Substitutions in a minibinder against a Methylobacterium phage infection protein

The target, a phage infection protein from Methylobacterium (possibly one domain of it): MRMVLLAGLAASFATTGLAQTPGEFLGRDLRDRGAGIVATDRARDDFAVARERAAMGNEVGAAVAQERGLVERDRADRDVIAADRNRELYRLTR

The starting minibinder: MEKKLEKITEKMIKKVKKNSDDLEKVADYIYDYQKKLRKLIGKSKKAEKYLDKALDLIKKYAKKYGLSPEIANIVYNSVSSFSQAVKDFKRSR

The two are predicted to dock like this:
């Protein structure tokens, strides 16, 4: 029962946030999910810019915009993961 | 657009009132509303006006349907934070 994995998991929970109550975990869930919507918007905008630049023959500018879009999509994915984690913490503490 | 905004906001508040004993459902309805709000304001040049109007409508319908202060604050603060994030994105481009 005293596996290093279990101790590492408990330490991870202890260091992951300042939220101490179920309401605070749910508030973070809502904030993270909303941020995910905005990050998705940013990614779509960057991909649209990439397509516009490529259509104009600006391949370097298109590649830069495409890379920015991928970074924002990764941020949106991490926002959803964080939101899901906070929902799980809410369920465990309510 | 204003009629649609009023409709989706009122529907969300009514669902929240009906389900105020289950905070996960409340959170899910707020999230659904944020998605609808984002889609509704889309590329509009009046997006910031409609985001401000949405917060006014939340106050109006929270009062009309008698949301508890706790639930009303959860709805308002969540949408207010979302609205600011959208405004920040549009301003930063």
């Amino acid at each position: 029962m005293r596996m290093v994995l279990l101790a590492g998991l408990a330490a991870s929970f202890a260091t992951t946030g300042l939220a101490q109550t179920p309401g605070e975990f749910l508030g973070r869930d809502l904030r993270d999910r909303g941020a995910g919507i905005v990050a998705t918007d940013r990614a779509r905008d960057d991909f649209a810019v990439a397509r516009e630049r490529a259509a104009m023959g600006n391949e370097v500018g298109a590649a830069v915009a495409q890379e920015r879009g991928l970074v924002e999509r990764d941020r949106a994915d991490r926002d959803v993961i964080a939101a899901d984690r906070n929902r799980e913490l809410y369920r465990l503490t309510r | 657009m204003e009629k649609k905004l009023e409709k989706i906001t009122e529907k969300m508040i009514k669902k929240v009132k009906k389900n105020s004993d289950d905070l996960e459902k409340v959170a899910d309805y707020i999230y659904d509303y944020q998605k609808k709000l984002r889609k509704l304001i889309g590329k509009s040049k009046k997006a910031e006006k409609y985001l401000d109007k949405a917060l006014d409508l939340i106050k109006k319908y929270a009062k009309k349907y008698g949301l508890s202060p706790e639930i009303a604050n959860i709805v308002y603060n969540s949408v207010s934070s979302f609205s600011q994030a959208v405004k920040d994105f549009k301003r930063s481009r």

All structures and effects on binding described here came from computational prediction, not from experiments.

1. The first mutant was Y76G/K90V. Tyr76 and Lys90 sat in the binder's fourth helix, and neither made lasting contact with the target. The pair was predicted to be beneficial and became the parent sequence. The new residues also stayed out of the interface, although binder Ser92 gained a hydrogen bond to target Arg42. Any effect was presumably indirect, perhaps through how the helix sat.

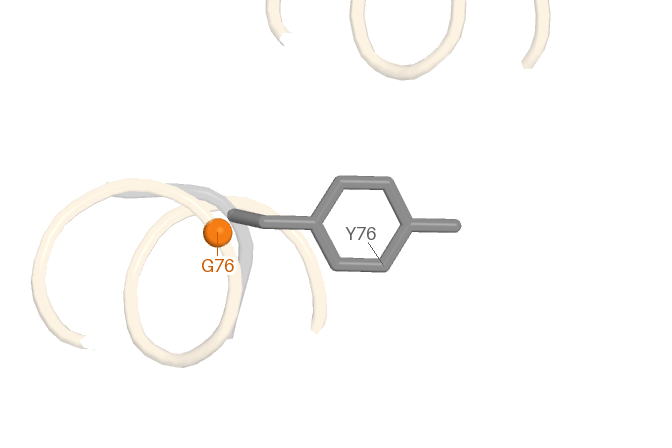
Y76G, with no target residue near enough to draw; close-ups show old side chains in gray, new ones in orange and target residues in blue. Throughout, dashed lines are the polar contacts of just the one model drawn; the description keeps to bonds found in a majority of the models.

2. S78M/R93K changed Ser78, which rested against target Leu30, and Arg93, a loop residue that grazed target Asp45. The prediction was deleterious. Met78 still met Leu30 and Lys93 formed a salt bridge with Asp45, but the binder lost contacts from Leu23 to target Leu26, Phe89 to Asp45 and Ser92 to Arg42. The longer methionine may have nudged the helices apart.

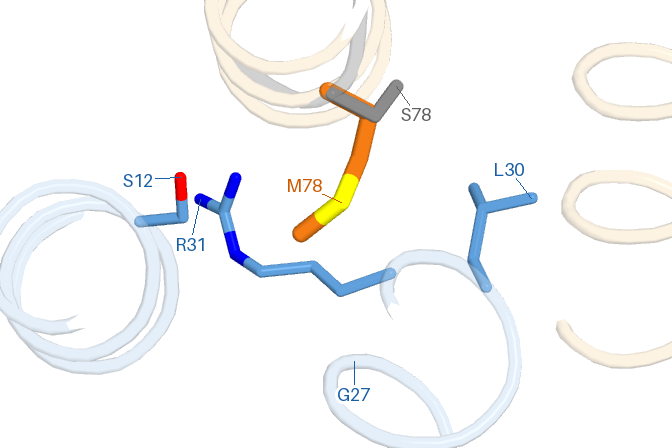
S78M with target Ser12, Gly27, Leu30 and Arg31.

3. In D28N/D88P, Asp28 of the second helix had been salt-bridged to target Arg87, while Asp88 had only brushed target Arg42. This mutant was predicted to be deleterious. Asn28 offered Arg87 just a hydrogen bond and Pro88 made no stable contact. Binder Phe89 also left target Val38, and Ser92 lost its hydrogen bond. Either the missing charge or a proline disturbing the fourth helix could have been responsible.

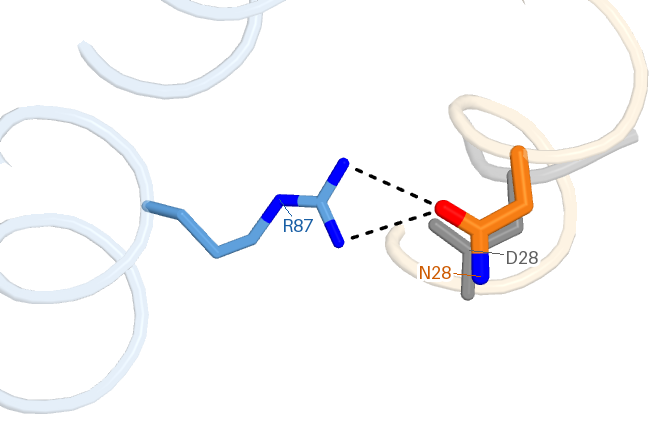
D28N with target Arg87.

4. A27F/I30A/R38V/F89K replaced four interface residues. Ala27 had touched target Leu26 and Leu30, and Ile30 had touched Leu30. Arg38 had lain along target Ile37 and paired with Asp41, while Phe89 covered target Val38, Asp41, Arg42 and Asp45. Together the substitutions were predicted to be strongly deleterious, and no reliable binding mode emerged. Crowding at 27 or lost packing at 30 were plausible causes, but neither was isolated.

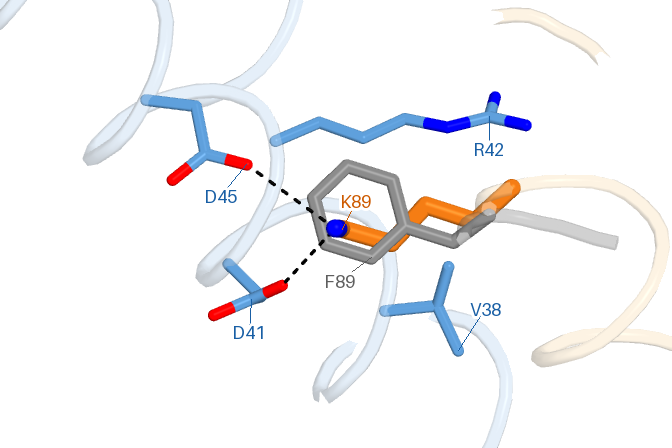
F89K with target Val38, Asp41, Arg42 and Asp45.

5. Next came K35F/V86P. Lys35 had leaned on target Ile37, and Val86 had lightly touched target Val38. The combination was predicted to be deleterious. Phe35 kept the Ile37 contact, but the binder moved and Pro86 now skimmed target Arg42. New contacts formed, including a hydrogen bond from binder Gln34 to the backbone of target Leu30, while binder Phe82 left Ile37 and Phe89 left Val38 and Asp41. Proline cannot donate a helical backbone hydrogen bond, so it may have distorted the stretch carrying both phenylalanines.

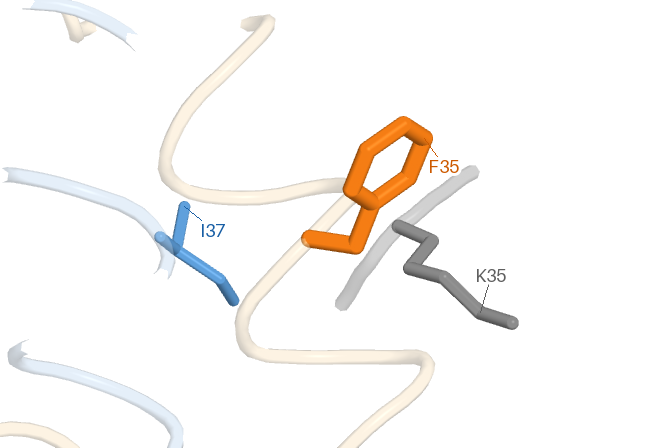
K35F with target Ile37.

6. E24I/A27L altered Glu24, which lay against target Tyr90 and formed salt bridges with Arg87, Arg91 and Arg94, and Ala27, next to target Leu26 and Leu30. A strongly deleterious effect was predicted, with no dependable placement of the binder. Isoleucine could not pair with the arginines, and leucine may have been too large for alanine's space.

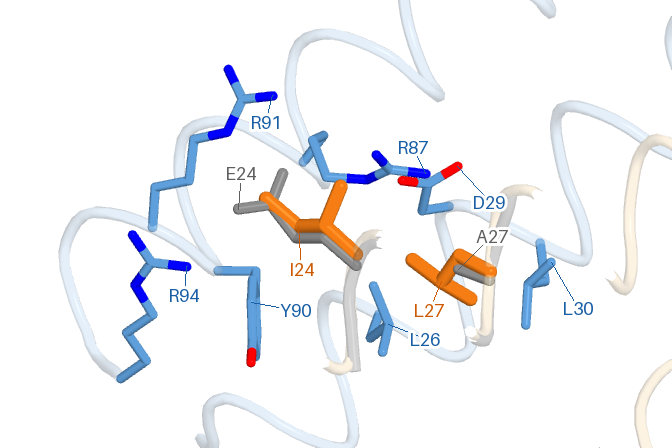
E24I/A27L with target Leu26, Asp29, Leu30, Arg87, Tyr90, Arg91 and Arg94.

7. Q34M/R38Q involved two second-helix residues. Gln34 had skimmed target Leu30, Gly34 and Ile37, and Arg38 had contacted Ile37 and salt-bridged to target Asp41. The prediction was beneficial, so this became the parent sequence. Met34 made the same light contacts, Gln38 stayed on Ile37 and hydrogen-bonded to Asp41, and binder Phe82 gained contact with target Val38. Methionine probably suited the nonpolar patch, and the salt bridge at 38 appeared dispensable.

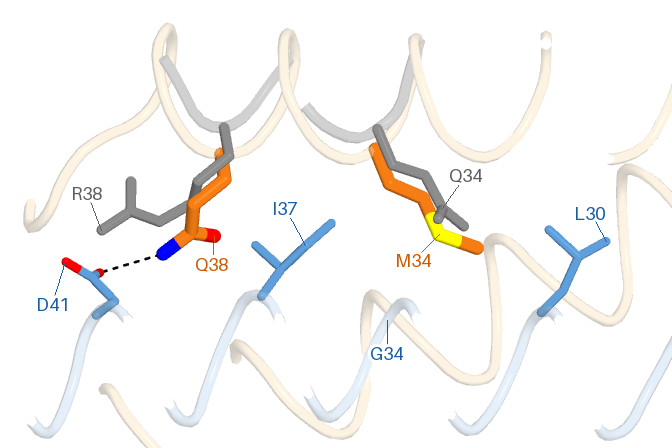
Q34M/R38Q with target Leu30, Gly34, Ile37 and Asp41.

8. Before I74K/F89M, Ile74 had just reached target Leu30, and Phe89 had covered target Val38, Asp41 and Arg42. These substitutions were predicted to be deleterious. Lys74 only grazed target Gly23, and Met89 kept Val38 and Arg42 but not Asp41. Binder Gln38 lost its hydrogen bond, and Phe82 left Val38. A charge beside the target's leucines, reduced coverage at 89, or both may have been the cost.

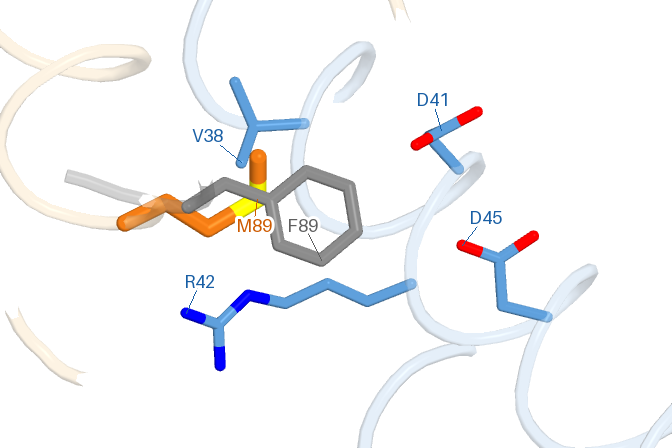
F89M with target Val38, Asp41, Arg42 and Asp45.

9. E24Q/D28Q/S81W/F89W replaced the acidic residues paired with target Arg87, Arg91 and Arg94, along with Ser81, which brushed target Arg31, and Phe89, over target Val38, Asp41 and Arg42. The mutant was predicted to be highly deleterious. Gln24 retained only target Tyr90, and Gln28 hardly reached Arg87. Trp81 settled against Arg31, while Trp89 extended to target Asp45 and hydrogen-bonded to Asp41. Binder Arg93 switched from Asp45 to Asp41, and Phe82 and Ser92 lost contacts. The added aromatic surface probably could not compensate for the lost charge pairing.

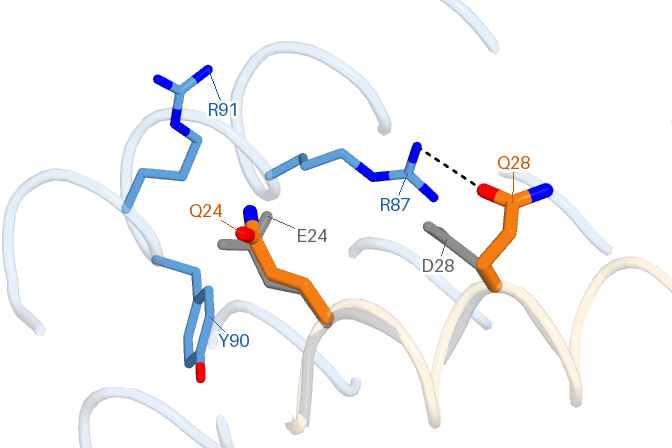
E24Q/D28Q with target Arg87, Tyr90 and Arg91.

10. S81F/F89Y changed Ser81, at the edge of target Arg31, and Phe89, with its contacts to target Val38, Asp41 and Arg42. The predicted effect was neutral, and the parent sequence was kept. Phe81 lay against Arg31, Tyr89 added a hydrogen bond to target Asp45, and binder Arg93 gained a salt bridge to Asp41, while Ser92 released Arg42. Aromatics thus seemed tolerated at both positions, adding weight to the charge explanation for mutant 9.

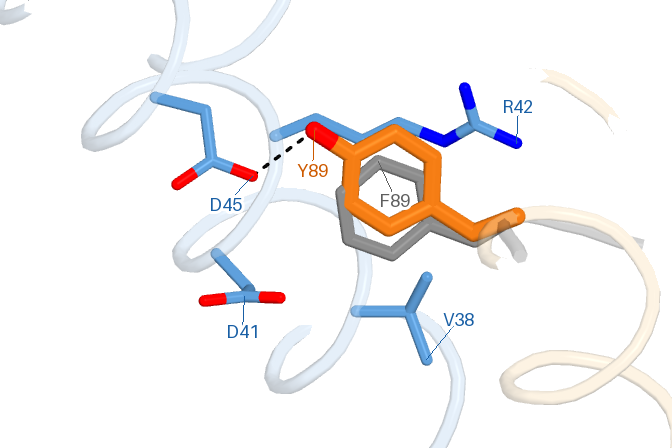
F89Y with target Val38, Asp41, Arg42 and Asp45.

11. In K25L/I74L/A85R/F89Y, Lys25 had been clear of the target, Ile74 and Ala85 had lightly touched target Leu30 and Val38 respectively, and Phe89 had covered target Val38, Asp41 and Arg42. The set was predicted to be beneficial and was adopted as the parent sequence. Leu25 stayed outside the interface, Leu74 nestled against target Leu26 and Leu30, and Arg85 reached target Ala35. Tyr89 lay on Arg42 and Asp45, hydrogen-bonding to the latter. Binder Met34 closed onto target Gly34, while Ser92 lost its hydrogen bond. Better nonpolar packing at 74 was a plausible contributor, though no substitution was isolated.

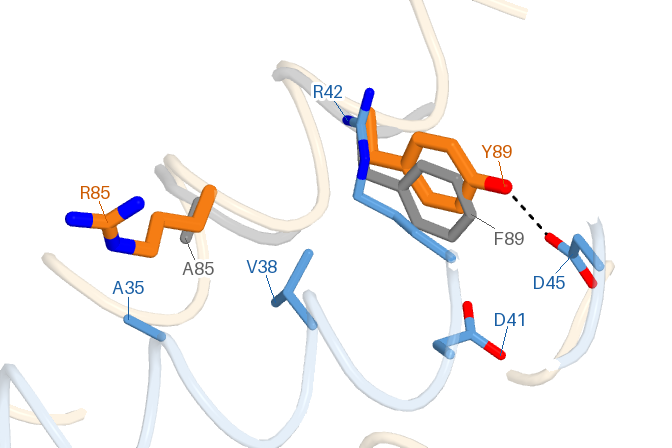
A85R/F89Y with target Ala35, Val38, Asp41, Arg42 and Asp45.

12. E24D/M34V/Y89F/S92L affected Glu24 at the target's arginine cluster, Met34 over target Gly34, Tyr89 with its hydrogen bond to target Asp45, and Ser92, which grazed target Arg42. The prediction was strongly deleterious, and the binder could not be placed with confidence. Phe89 had served in earlier parents, making it an unlikely sole cause. Aspartate may have been too short for the arginines, or the branched valine may have fitted the helix poorly.

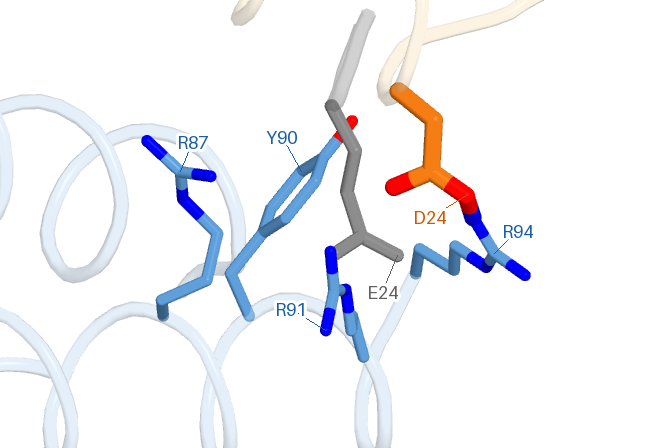
E24D with target Arg87, Tyr90, Arg91 and Arg94.

13. L23N/Y89K exchanged Leu23, which touched target Leu26, and Tyr89, which lay on target Arg42 and Asp45. This was predicted to be neutral and was not carried forward. Asn23 hydrogen-bonded to target Tyr90. Lys89 stretched across target Val38, Asp41 and Arg42 and formed salt bridges with Asp41 and Asp45. Its long chain and positive tip apparently could stand in for the ring, so F89K alone probably did not explain mutant 4.

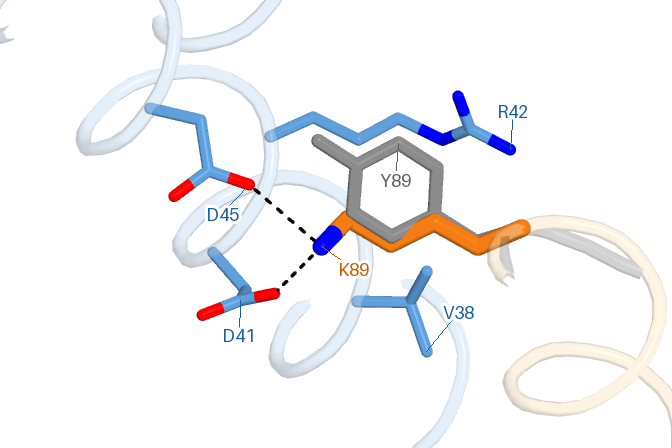
Y89K with target Val38, Asp41, Arg42 and Asp45.

14. A27W/S78F changed two small residues that both rested on target Leu30. The pair was predicted to be severely deleterious and gave no trustworthy model of the complex. The rings probably left too little room for Leu30 to sit between the binder's second and fourth helices.

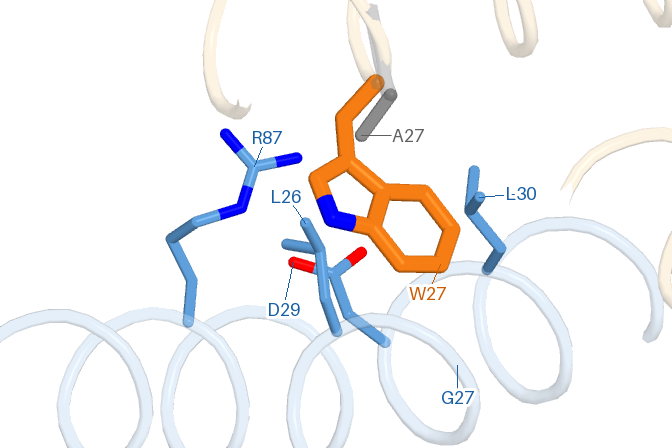
A27W with target Leu26, Gly27, Asp29, Leu30 and Arg87.

15. With D28Y/S78I, the residues replaced were Asp28, the partner of target Arg87, and Ser78, beside target Leu30. A strongly deleterious effect was predicted, leaving the binder's position uncertain. Charge loss at 28 and bulk at 78 had each featured in earlier deleterious mutants, and either could have mattered here.

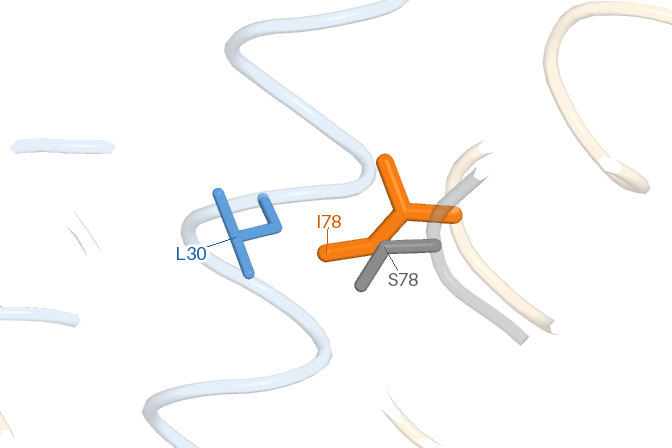
S78I with target Leu30.

16. Y31V/V86L changed Tyr31, which lay across target Arg33 and Ile37, and Val86, which skimmed target Val38. The mutant was predicted to be neutral, so the parent sequence stood. Val31 kept only Arg33, and Leu86 still just brushed Val38. Binder Met34 moved from target Gly34 to Ile37, Gln38 lay closer against target Asp41, and Arg93 lost its salt bridge to target Asp45. Methionine may have partly covered for the missing ring.

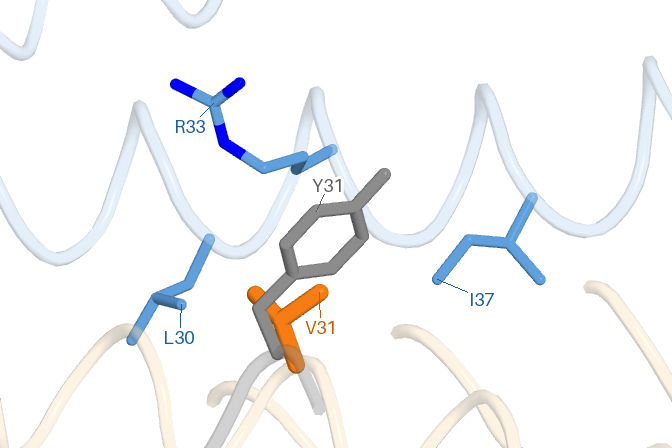
Y31V with target Leu30, Arg33 and Ile37.

17. A27F/M34F/S78V/V86W replaced Ala27 and Ser78 at target Leu30, Met34 at target Gly34, and Val86 near target Val38. The predicted result was strongly deleterious. The binder took a different position, with Phe27 reaching target Leu9, Val78 reaching target Phe13, Phe34 on Leu30, and Trp86 on Val38 and Asp41. Despite further new contacts near the target's N-terminus, binder Leu74 left Leu30, Phe82 left Val38 and Gln38 lost its hydrogen bond. The added bulk likely displaced the binder from its closer fit.

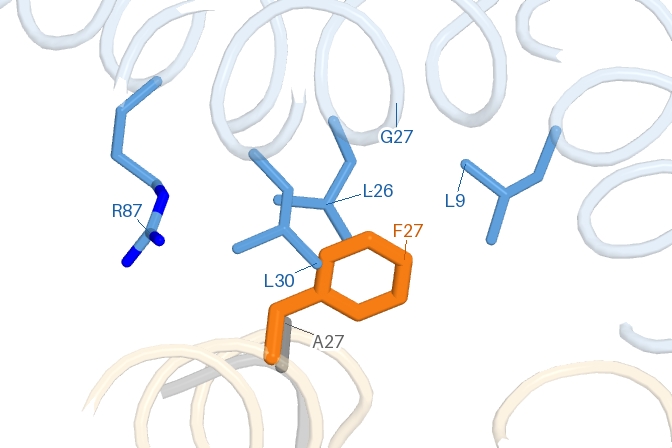
A27F with target Leu9, Leu26, Gly27, Leu30 and Arg87.

The best design was mutant 11, carrying K25L/Q34M/R38Q/I74L/Y76G/A85R/F89Y/K90V. It was predicted to be far better than the starting binder, with a confidently modelled interface.

Its sequence: MEKKLEKITEKMIKKVKKNSDDLELVADYIYDYMKKLQKLIGKSKKAEKYLDKALDLIKKYAKKYGLSPEIANLVGNSVSSFSQRVKDYVRSR

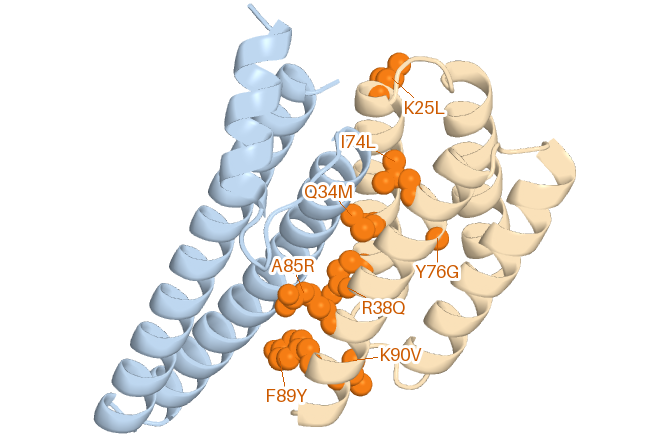
The final complex, with the target in pale blue, the binder in pale orange and side chains that differ from the start as orange spheres.

The predictions favored a binder that matched three regions of this target, although substitutions always came in groups and individual roles remained inferences. The first was the cluster of target Arg87, Arg91 and Arg94, served by binder Glu24 and Asp28. Every mutant altering either was predicted to be deleterious, including one that kept the charge at 24 with a shorter side chain.

The second was the nonpolar strip of target Leu26, Leu30, Gly34, Ile37 and Val38. It favored small binder residues at 27 and 78, surrounded by hydrophobic ones: Ile30, Met34, Leu74 and Phe82, the last of which was never varied. Binder positions 23 and 31 seemed more forgiving.

The third was target Asp41, Arg42 and Asp45. Here the predictions favored a hydrogen-bond donor such as Gln38 and a large or long side chain at 89, where phenylalanine, tyrosine and lysine were all accommodated. In the final model, binder Lys43 and Arg93 added salt bridges to this acidic patch.

The changes to avoid, on these predictions, were enlarging 27 or 78, removing the acids at 24 and 28, placing proline in the fourth helix, and possibly putting a charge at 74. Extra contacts from bulky side chains did not by themselves improve predicted binding.